Mutating a nanobody against a bacterial DUF7674 domain-containing protein

Target, the DUF7674 domain-containing protein: MIDKDEMFPPILKASPSFTPMWEEFLEEWKDENDLPLYLVLGELSRHIASLVEARKVDELKEIFLIVEHWHIEGSAYVKEAATVGLLEELQGENNAVSIEAYLLTESKRWWLKVNEFWDSGKLIRES

Starting nanobody: QLQLVESGGGLVQAGGSMRLSCAASGTSLLSLMGWHRQAPGKQRELVAKILGERTGYDDSVKGRFTISRDNTKNTVYLQMNSLKVEDTAVYYCAAGDVETLEFAYWGQGTQVTVSS

A model of the two together, with the target as the first chain:
């Protein structure tokens, strides 16, 4: 089972270019016992969008393998963070259609469920 | 055990404003929250929803209603502006389960009555 403190070490290995954002986040929150990981997942969403624009295909494949394991083997916190903290953020990116192409079996299933949730009633986009 | 308690309802003149509050107790506020309403003789309908930081609204209230949350107070709000007589209903706070993305927990409701 993947706990919240095990989420980001694999990401940093797969995507070393995310390290400055991660280090800035840790410095900003260094005095907190419980890191607000949802904030840095927003930064990861923007980073993934930039990697798609830069055509960093191998890096993106590794990132989405890690995200797939969050959905499968994550604790309740990690599974929620993967769906609400990351996938929902990714759907808000300008290049979300291109990002969707990297999703694997479980992350794609949750991507579709989040879309269905927002489509299941009248919706005003507030982004 | 999660409990949801609505407050802030009452009588208001058309064109007026009102803010509903929903306090959670027994656990923290969930990532999936919403407001529903039920007018006499009608089905309960979704009015506003929030999942994480993203919000959505029924067409009949867009531009007039705003859902928000304050995790430090364990509370979700519905700000209702430019109220119309047709907004008269019992308003329910709801919380959902992110494992199913379905609303599963409900408050008792608070009456909102808009007079002309």
């Amino acid at each position: 089972m993947i706990d919240k403190d095990e989420m980001f070490p694999p990401i940093l290995k797969a995507s070393p270019s995310f390290t400055p954002m991660w280090e800035e986040f840790l410095e900003e929150w260094k005095d907190e016992n419980d890191l607000p990981l949802y904030l840095v997942l927003g930064e990861l969403s923007r980073h993934i969008a930039s990697l798609v624009e830069a055509r960093k295909v191998d890096e993106l494949k590794e990132i989405f393998l890690i995200v797939e394991h969050w959905h499968i083997e994550g604790s309740a916190y990690v599974k929620e963070a993967a769906t609400v903290g990351l996938l929902e953020e990714l759907q808000g990116e300008n290049n979300a259609v291109s990002i969707e192409a990297y999703l694997l079996t479980e992350s794609k299933r949750w991507w579709l469920k989040v879309n269905e949730f927002w489509d299941s009633g009248k919706l005003i986009r507030e982004s | 055990q999660l409990q949801l308690v609505e407050s802030g309802g009452g009588l208001v003149q058309a064109g007026g404003s009102m803010r509903l509050s929903c306090a959670a107790s027994g656990t923290s506020l969930l990532s999936l929250m919403g407001w529903h309403r039920q007018a006499p003789g009608k089905q309960r309908e979704l009015v506003a929803k929030i999942l994480g930081e993203r919000t959505g609204y029924d067409d009949s209230v867009k531009g007039r209603f705003t859902i928000s949350r304050d995790n430090t107070k364990n509370t979700v709000y519905l700000q209702m502006n430019s109220l119309k007589v047709e907004d008269t209903a019992v308003y329910y706070c709801a919380a959902g389960d992110v494992e199913t993305l379905e609303f599963a927990y409900w408050g008792q409701g608070t009456q909102v009555t808009v007079s002309s």

The site is helical. Target V84, W110, V114, F117 and W118 offer hydrophobic surface, alongside acidic target E80, E88 and E89. The nanobody reaches it with all three binding loops, CDR1 to CDR3. Numbering is sequential along each chain, with no antibody scheme applied.

All structures and outcomes here are computed predictions, untested by experiment. Each mutant is made from the baseline, the best nanobody so far, which carries forward unless replaced.

1. Problem: K49 in CDR2 hydrogen-bonds to the backbone of target F117 and rests against target F117 and W118. Would K49H bind better or worse than the baseline? Solution: Far worse, by prediction. No reliable bound arrangement emerges. Histidine is probably too short to replace lysine's backbone bond.

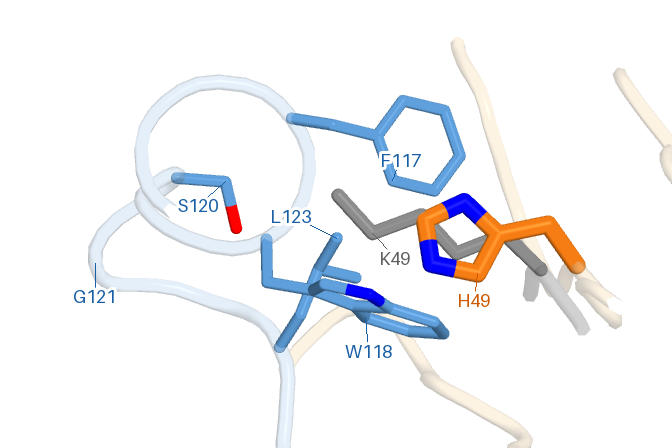
K49H near target F117 and W118, with the old side chain gray, the new one orange and target residues blue. Each close-up shows one of several predicted models, with close polar atoms joined by dashes; some don't hold up in repeat predictions, and the text doesn't count them.

2. Problem: S31 in CDR1 hydrogen-bonds to target E80, and G56 in CDR2 grazes target W118. S31I with G56I would impair recognition: true? Solution: True, predicted recognition suffers greatly. The nanobody cannot be placed with confidence. Isoleucine's side chain cannot hydrogen-bond and may crowd a glycine site, but either mutation could be responsible.

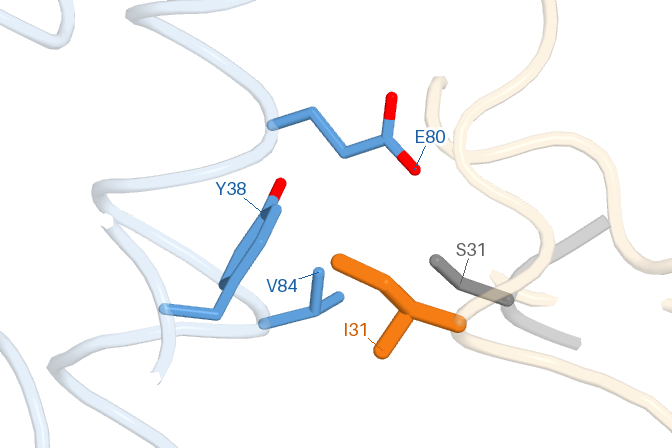
S31I near target Y38, E80 and V84.

3. Problem: L101 in CDR3 lies against target W110, K113, V114 and F117. How does L101N stack up against the baseline? Solution: Behind it in predicted binding. No dependable complex appears, probably because a small polar amide suits this largely hydrophobic patch poorly.

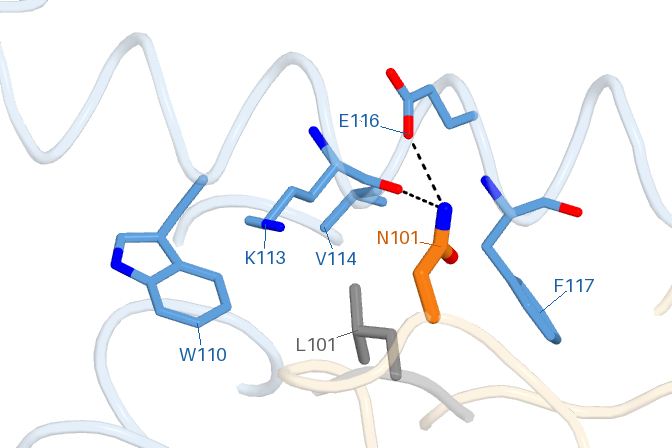
L101N near target W110, K113, V114 and F117.

4. Problem: E53 in CDR2 brushes target E88 and E89, while L101 occupies the hydrophobic patch. Where does E53K with L101F stand? Solution: Ahead in predicted binding, so both mutations enter the baseline. K53 forms a salt bridge with target E89, and F101 keeps leucine's partners. Opposite charges and a broader hydrophobic face could each help, but this mutant cannot separate them.

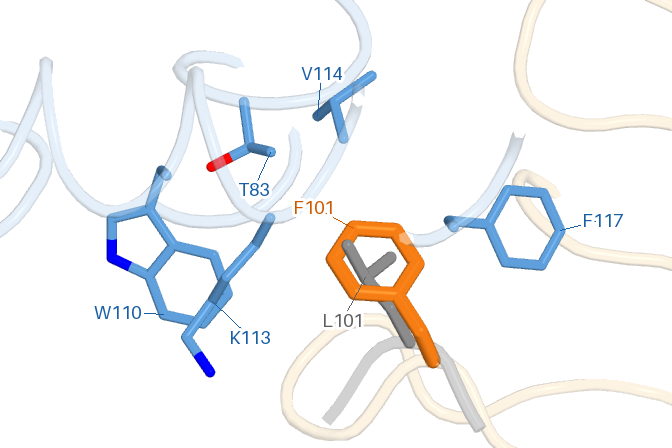
L101F near target W110, K113, V114 and F117.

5. Problem: F101 now covers target W110, K113, V114 and F117. Would F101V bind better or worse than the baseline? Solution: Much worse, as modelled. No convincing placement remains. Short, branched valine probably cannot span the surface that the ring covers.

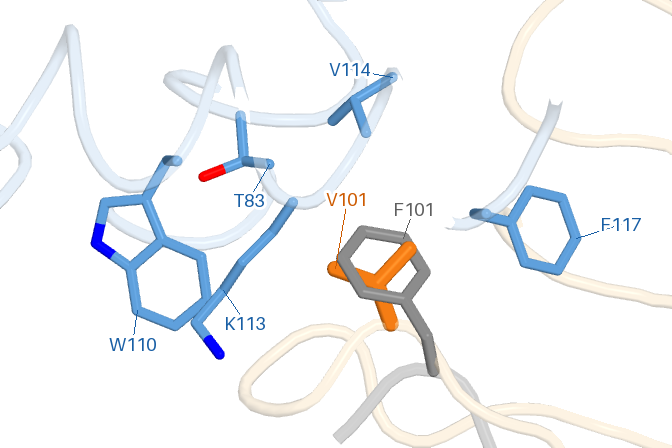
F101V near target W110, K113, V114 and F117.

6. Problem: R54 in CDR2 leans on target W118. R54M would impair recognition: true? Solution: True, recognition is predicted to weaken. M54 meets target E88, W118 and S127. Binder T55 and Y57 gain contact with target E126, while binder D58 leaves target L123. Losing a positive charge beside an acidic surface may matter, but the contacts do not clearly explain the decline.

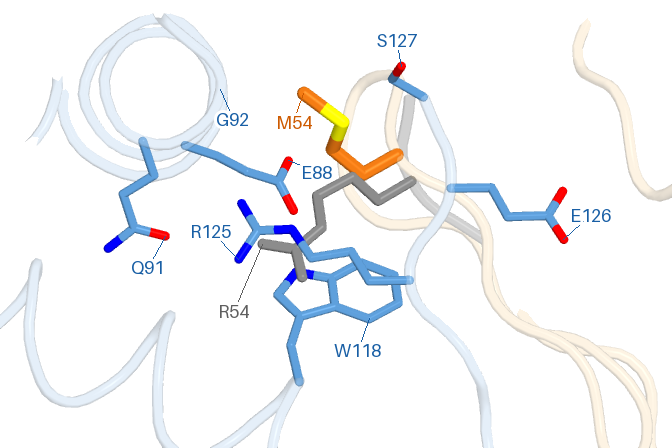
R54M near target E88, W118, E126 and S127.

7. Problem: G52 in CDR2 only skims target V84 and E88. How does G52N compare with the baseline? Solution: Ahead in predicted binding, and it becomes the baseline. The nanobody shifts, and N52 settles against target Y38 and V84. Binder S31 and D58 lose some packing, but filling the space beside glycine plausibly outweighs that.

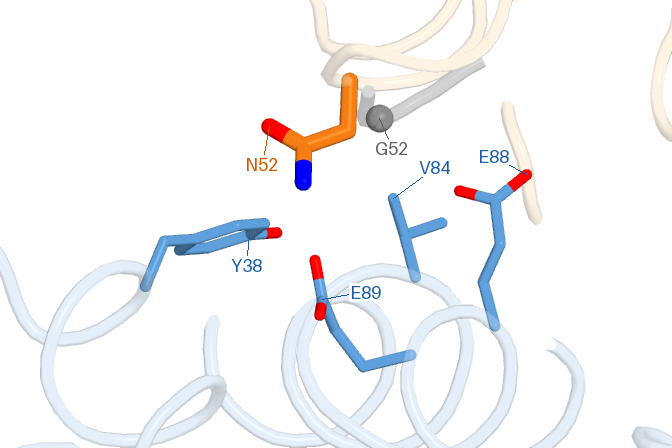
G52N near target Y38, V84 and E88.

8. Problem: T55 in CDR2 makes only glancing contact with target W118. Where does T55S stand? Solution: Level with the baseline in predicted binding, and it is not kept. The nanobody shifts, but S55 remains just as peripheral, suggesting that threonine's methyl group contributes little.

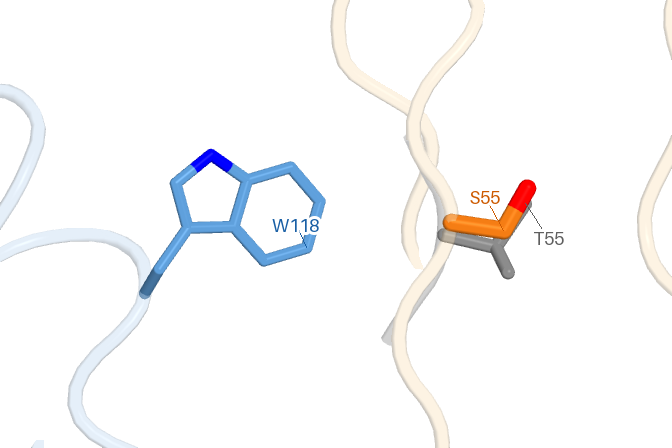
T55S near target W118.

9. Problem: S31 hydrogen-bonds to target E80, and L51 in CDR2 nestles among target V84, E88, F117 and W118. Would S31G with L51I bind better or worse? Solution: Worse than the baseline, by prediction. G31 loses the hydrogen bond, while I51 keeps leucine's partners. The nanobody moves, gaining a salt bridge from its R54 to target E88, but its K53 approaches like-charged target R46 and its N52 leaves target V84. The lost bond and repulsion may contribute, though neither mutation is isolated.

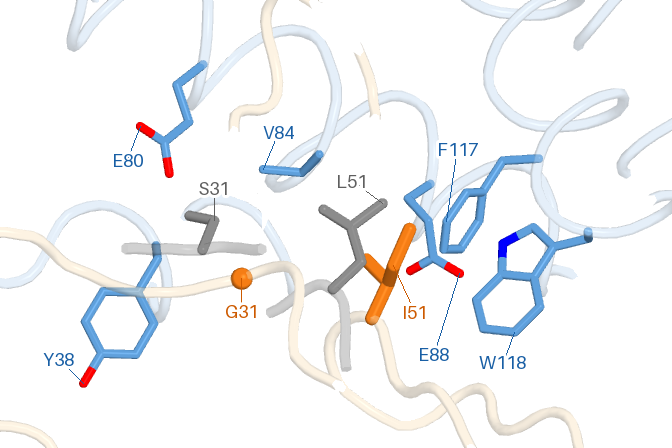
L51I and S31G near target E80, V84, F117 and W118.

10. Problem: S31 bonds to target E80, and R54 rests on target W118. S31H with R54W would impair recognition: true? Solution: Not true; predicted recognition holds steady, and the baseline stays. In a shifted complex, H31 hydrogen-bonds to target Y38, and W54 spreads across target E88, G92, W118 and R125 through S127. The added contact may merely offset losing arginine's charge and serine's bond.

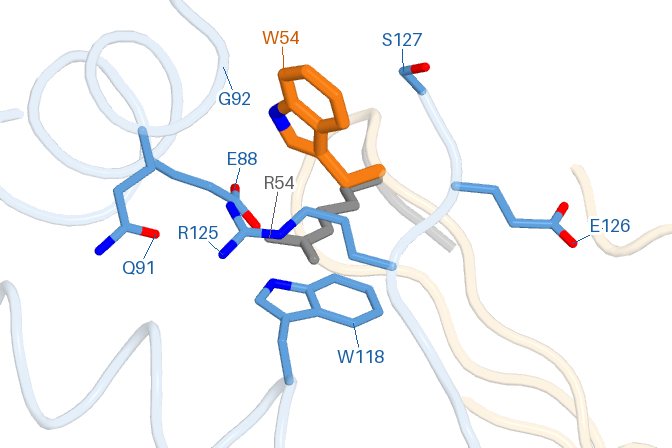
R54W near target E88, W118, R125 and E126.

11. Problem: In CDR3, V98 touches target E80 and V84, while T100 has no lasting target contact. How does V98A with T100G stack up? Solution: Far behind the baseline in predicted binding. The nanobody shifts, A98 misses target V84, and G100 stays unengaged. Reduced packing, a floppier loop or both could be responsible.

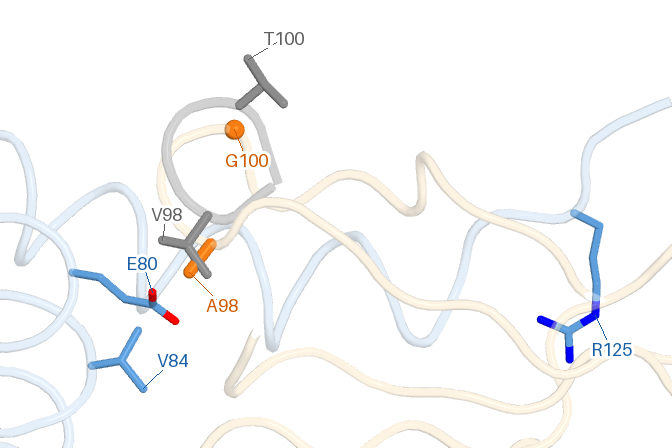
V98A and T100G with target E80, V84 and R125.

12. Problem: F101 sits against target W110, K113, V114 and F117. Where does the reversion F101L stand? Solution: Behind the baseline in predicted binding. L101 keeps the other partners but loses target W110. This isolates a benefit from phenylalanine, probably its fuller coverage of the patch.

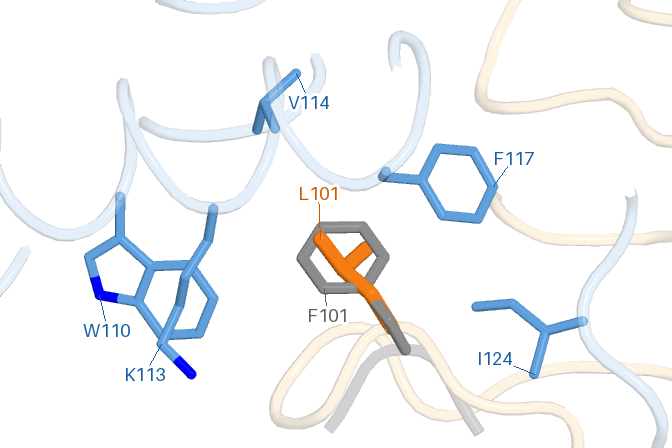
F101L near target W110, K113, V114 and F117.

13. Problem: S31 offers its hydroxyl to target E80. Would S31N bind better or worse than the baseline? Solution: Better, as modelled, so N31 joins the baseline. It hydrogen-bonds to both target Y38 and E80 and lies against target Y38 and V84. The longer amide, both donor and acceptor, apparently adds a partner without giving up the original.

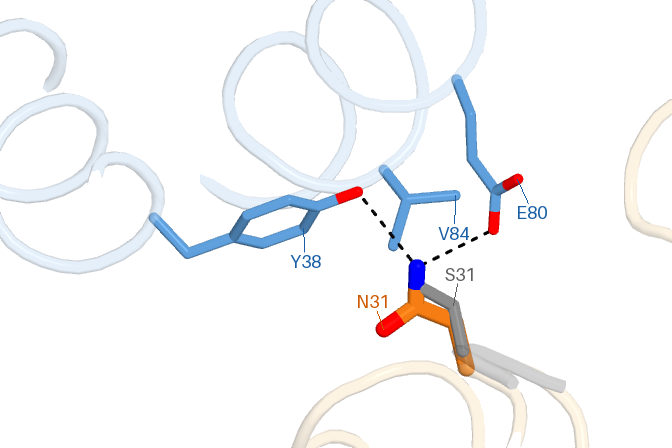
S31N near target Y38, E80 and V84.

14. Problem: E99 in CDR3 lightly brushes target W110. E99L would impair recognition: true? Solution: True, predicted recognition declines. L99 meets target K79, but binder N31 loses target V84 and binder N52 loses target Y38. The new contact seems to come at the other loops' expense.

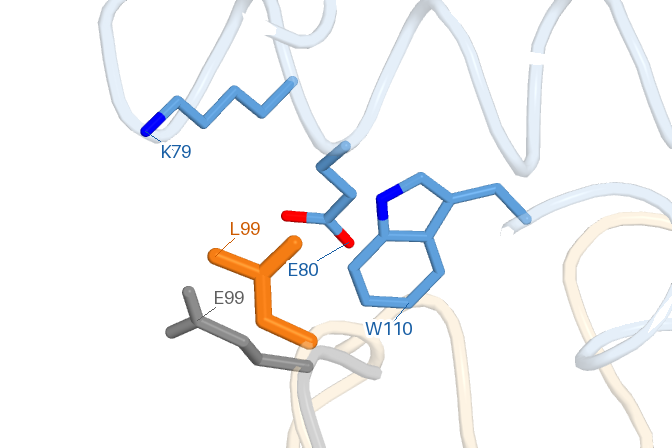
E99L near target K79, E80 and W110.

15. Problem: With N31 in the baseline, F101 contacts target K113, V114 and F117. How does F101L compare now? Solution: Far behind in predicted binding. L101 loses target V114, although binder N52 gains a hydrogen bond to the backbone of target V84. Leucine again seems to underfill the patch, but the contacts leave the larger penalty unexplained.

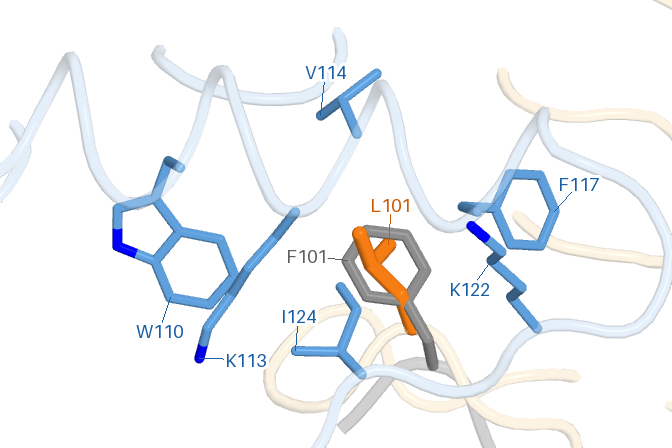
F101L near target K113, V114 and F117.

16. Problem: Y57 in CDR2 has no persistent target contact. Where does Y57F stand? Solution: Level with the baseline in predicted binding, and it is not kept. The nanobody shifts, but F57 also finds no steady partner, so the hydroxyl appears dispensable.

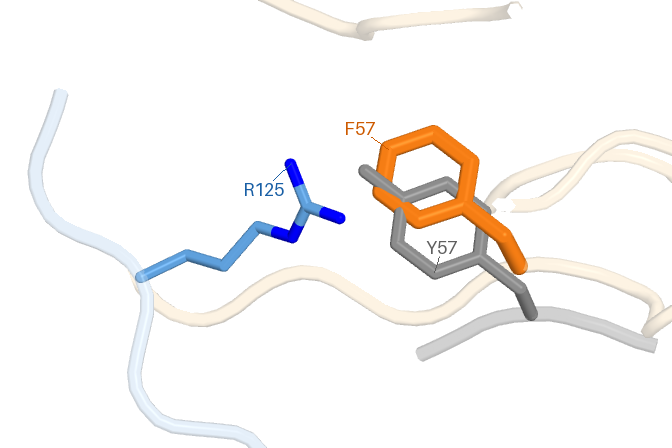
Y57F with target R125.

The best design carries S31N, G52N, E53K and L101F. It is predicted to bind far better than the starting nanobody, with a confidently modelled interface.

Final nanobody: QLQLVESGGGLVQAGGSMRLSCAASGTSLLNLMGWHRQAPGKQRELVAKILNKRTGYDDSVKGRFTISRDNTKNTVYLQMNSLKVEDTAVYYCAAGDVETFEFAYWGQGTQVTVSS

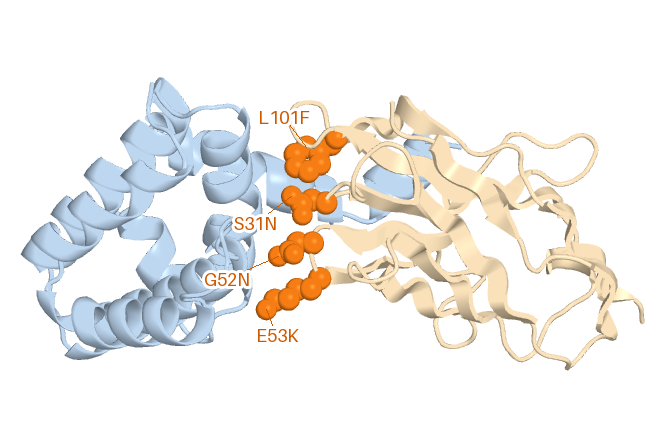
The final complex, with the target pale blue, the nanobody pale orange and side chains that differ from the start as orange spheres.

Against this target, the predictions favor hydrophobic packing bordered by well-matched polar groups. In CDR3, they prefer phenylalanine at 101 against target K113, V114 and F117, with binder V98 retained against target E80 and V84. In CDR2, they favor a long lysine at 49 reaching the backbone of target F117, with binder L51 retained among target V84, F117 and W118. Asparagines at binder 31 and 52 suit the area around target Y38 and V84. Positive side chains at binder 53 and 54 plausibly complement target E89 and E88, although E53K is never tested alone.

The predictions disfavor smaller or polar residues at binder 101, histidine at 49, methionine at 54 and leucine at 99, as well as trimming 98 and 100 together. Both paired mutants that strip position 31 of its polar side chain also fall behind. Conservative mutations at 55 and 57 make little difference, and extra contacts alone do not ensure better predicted binding.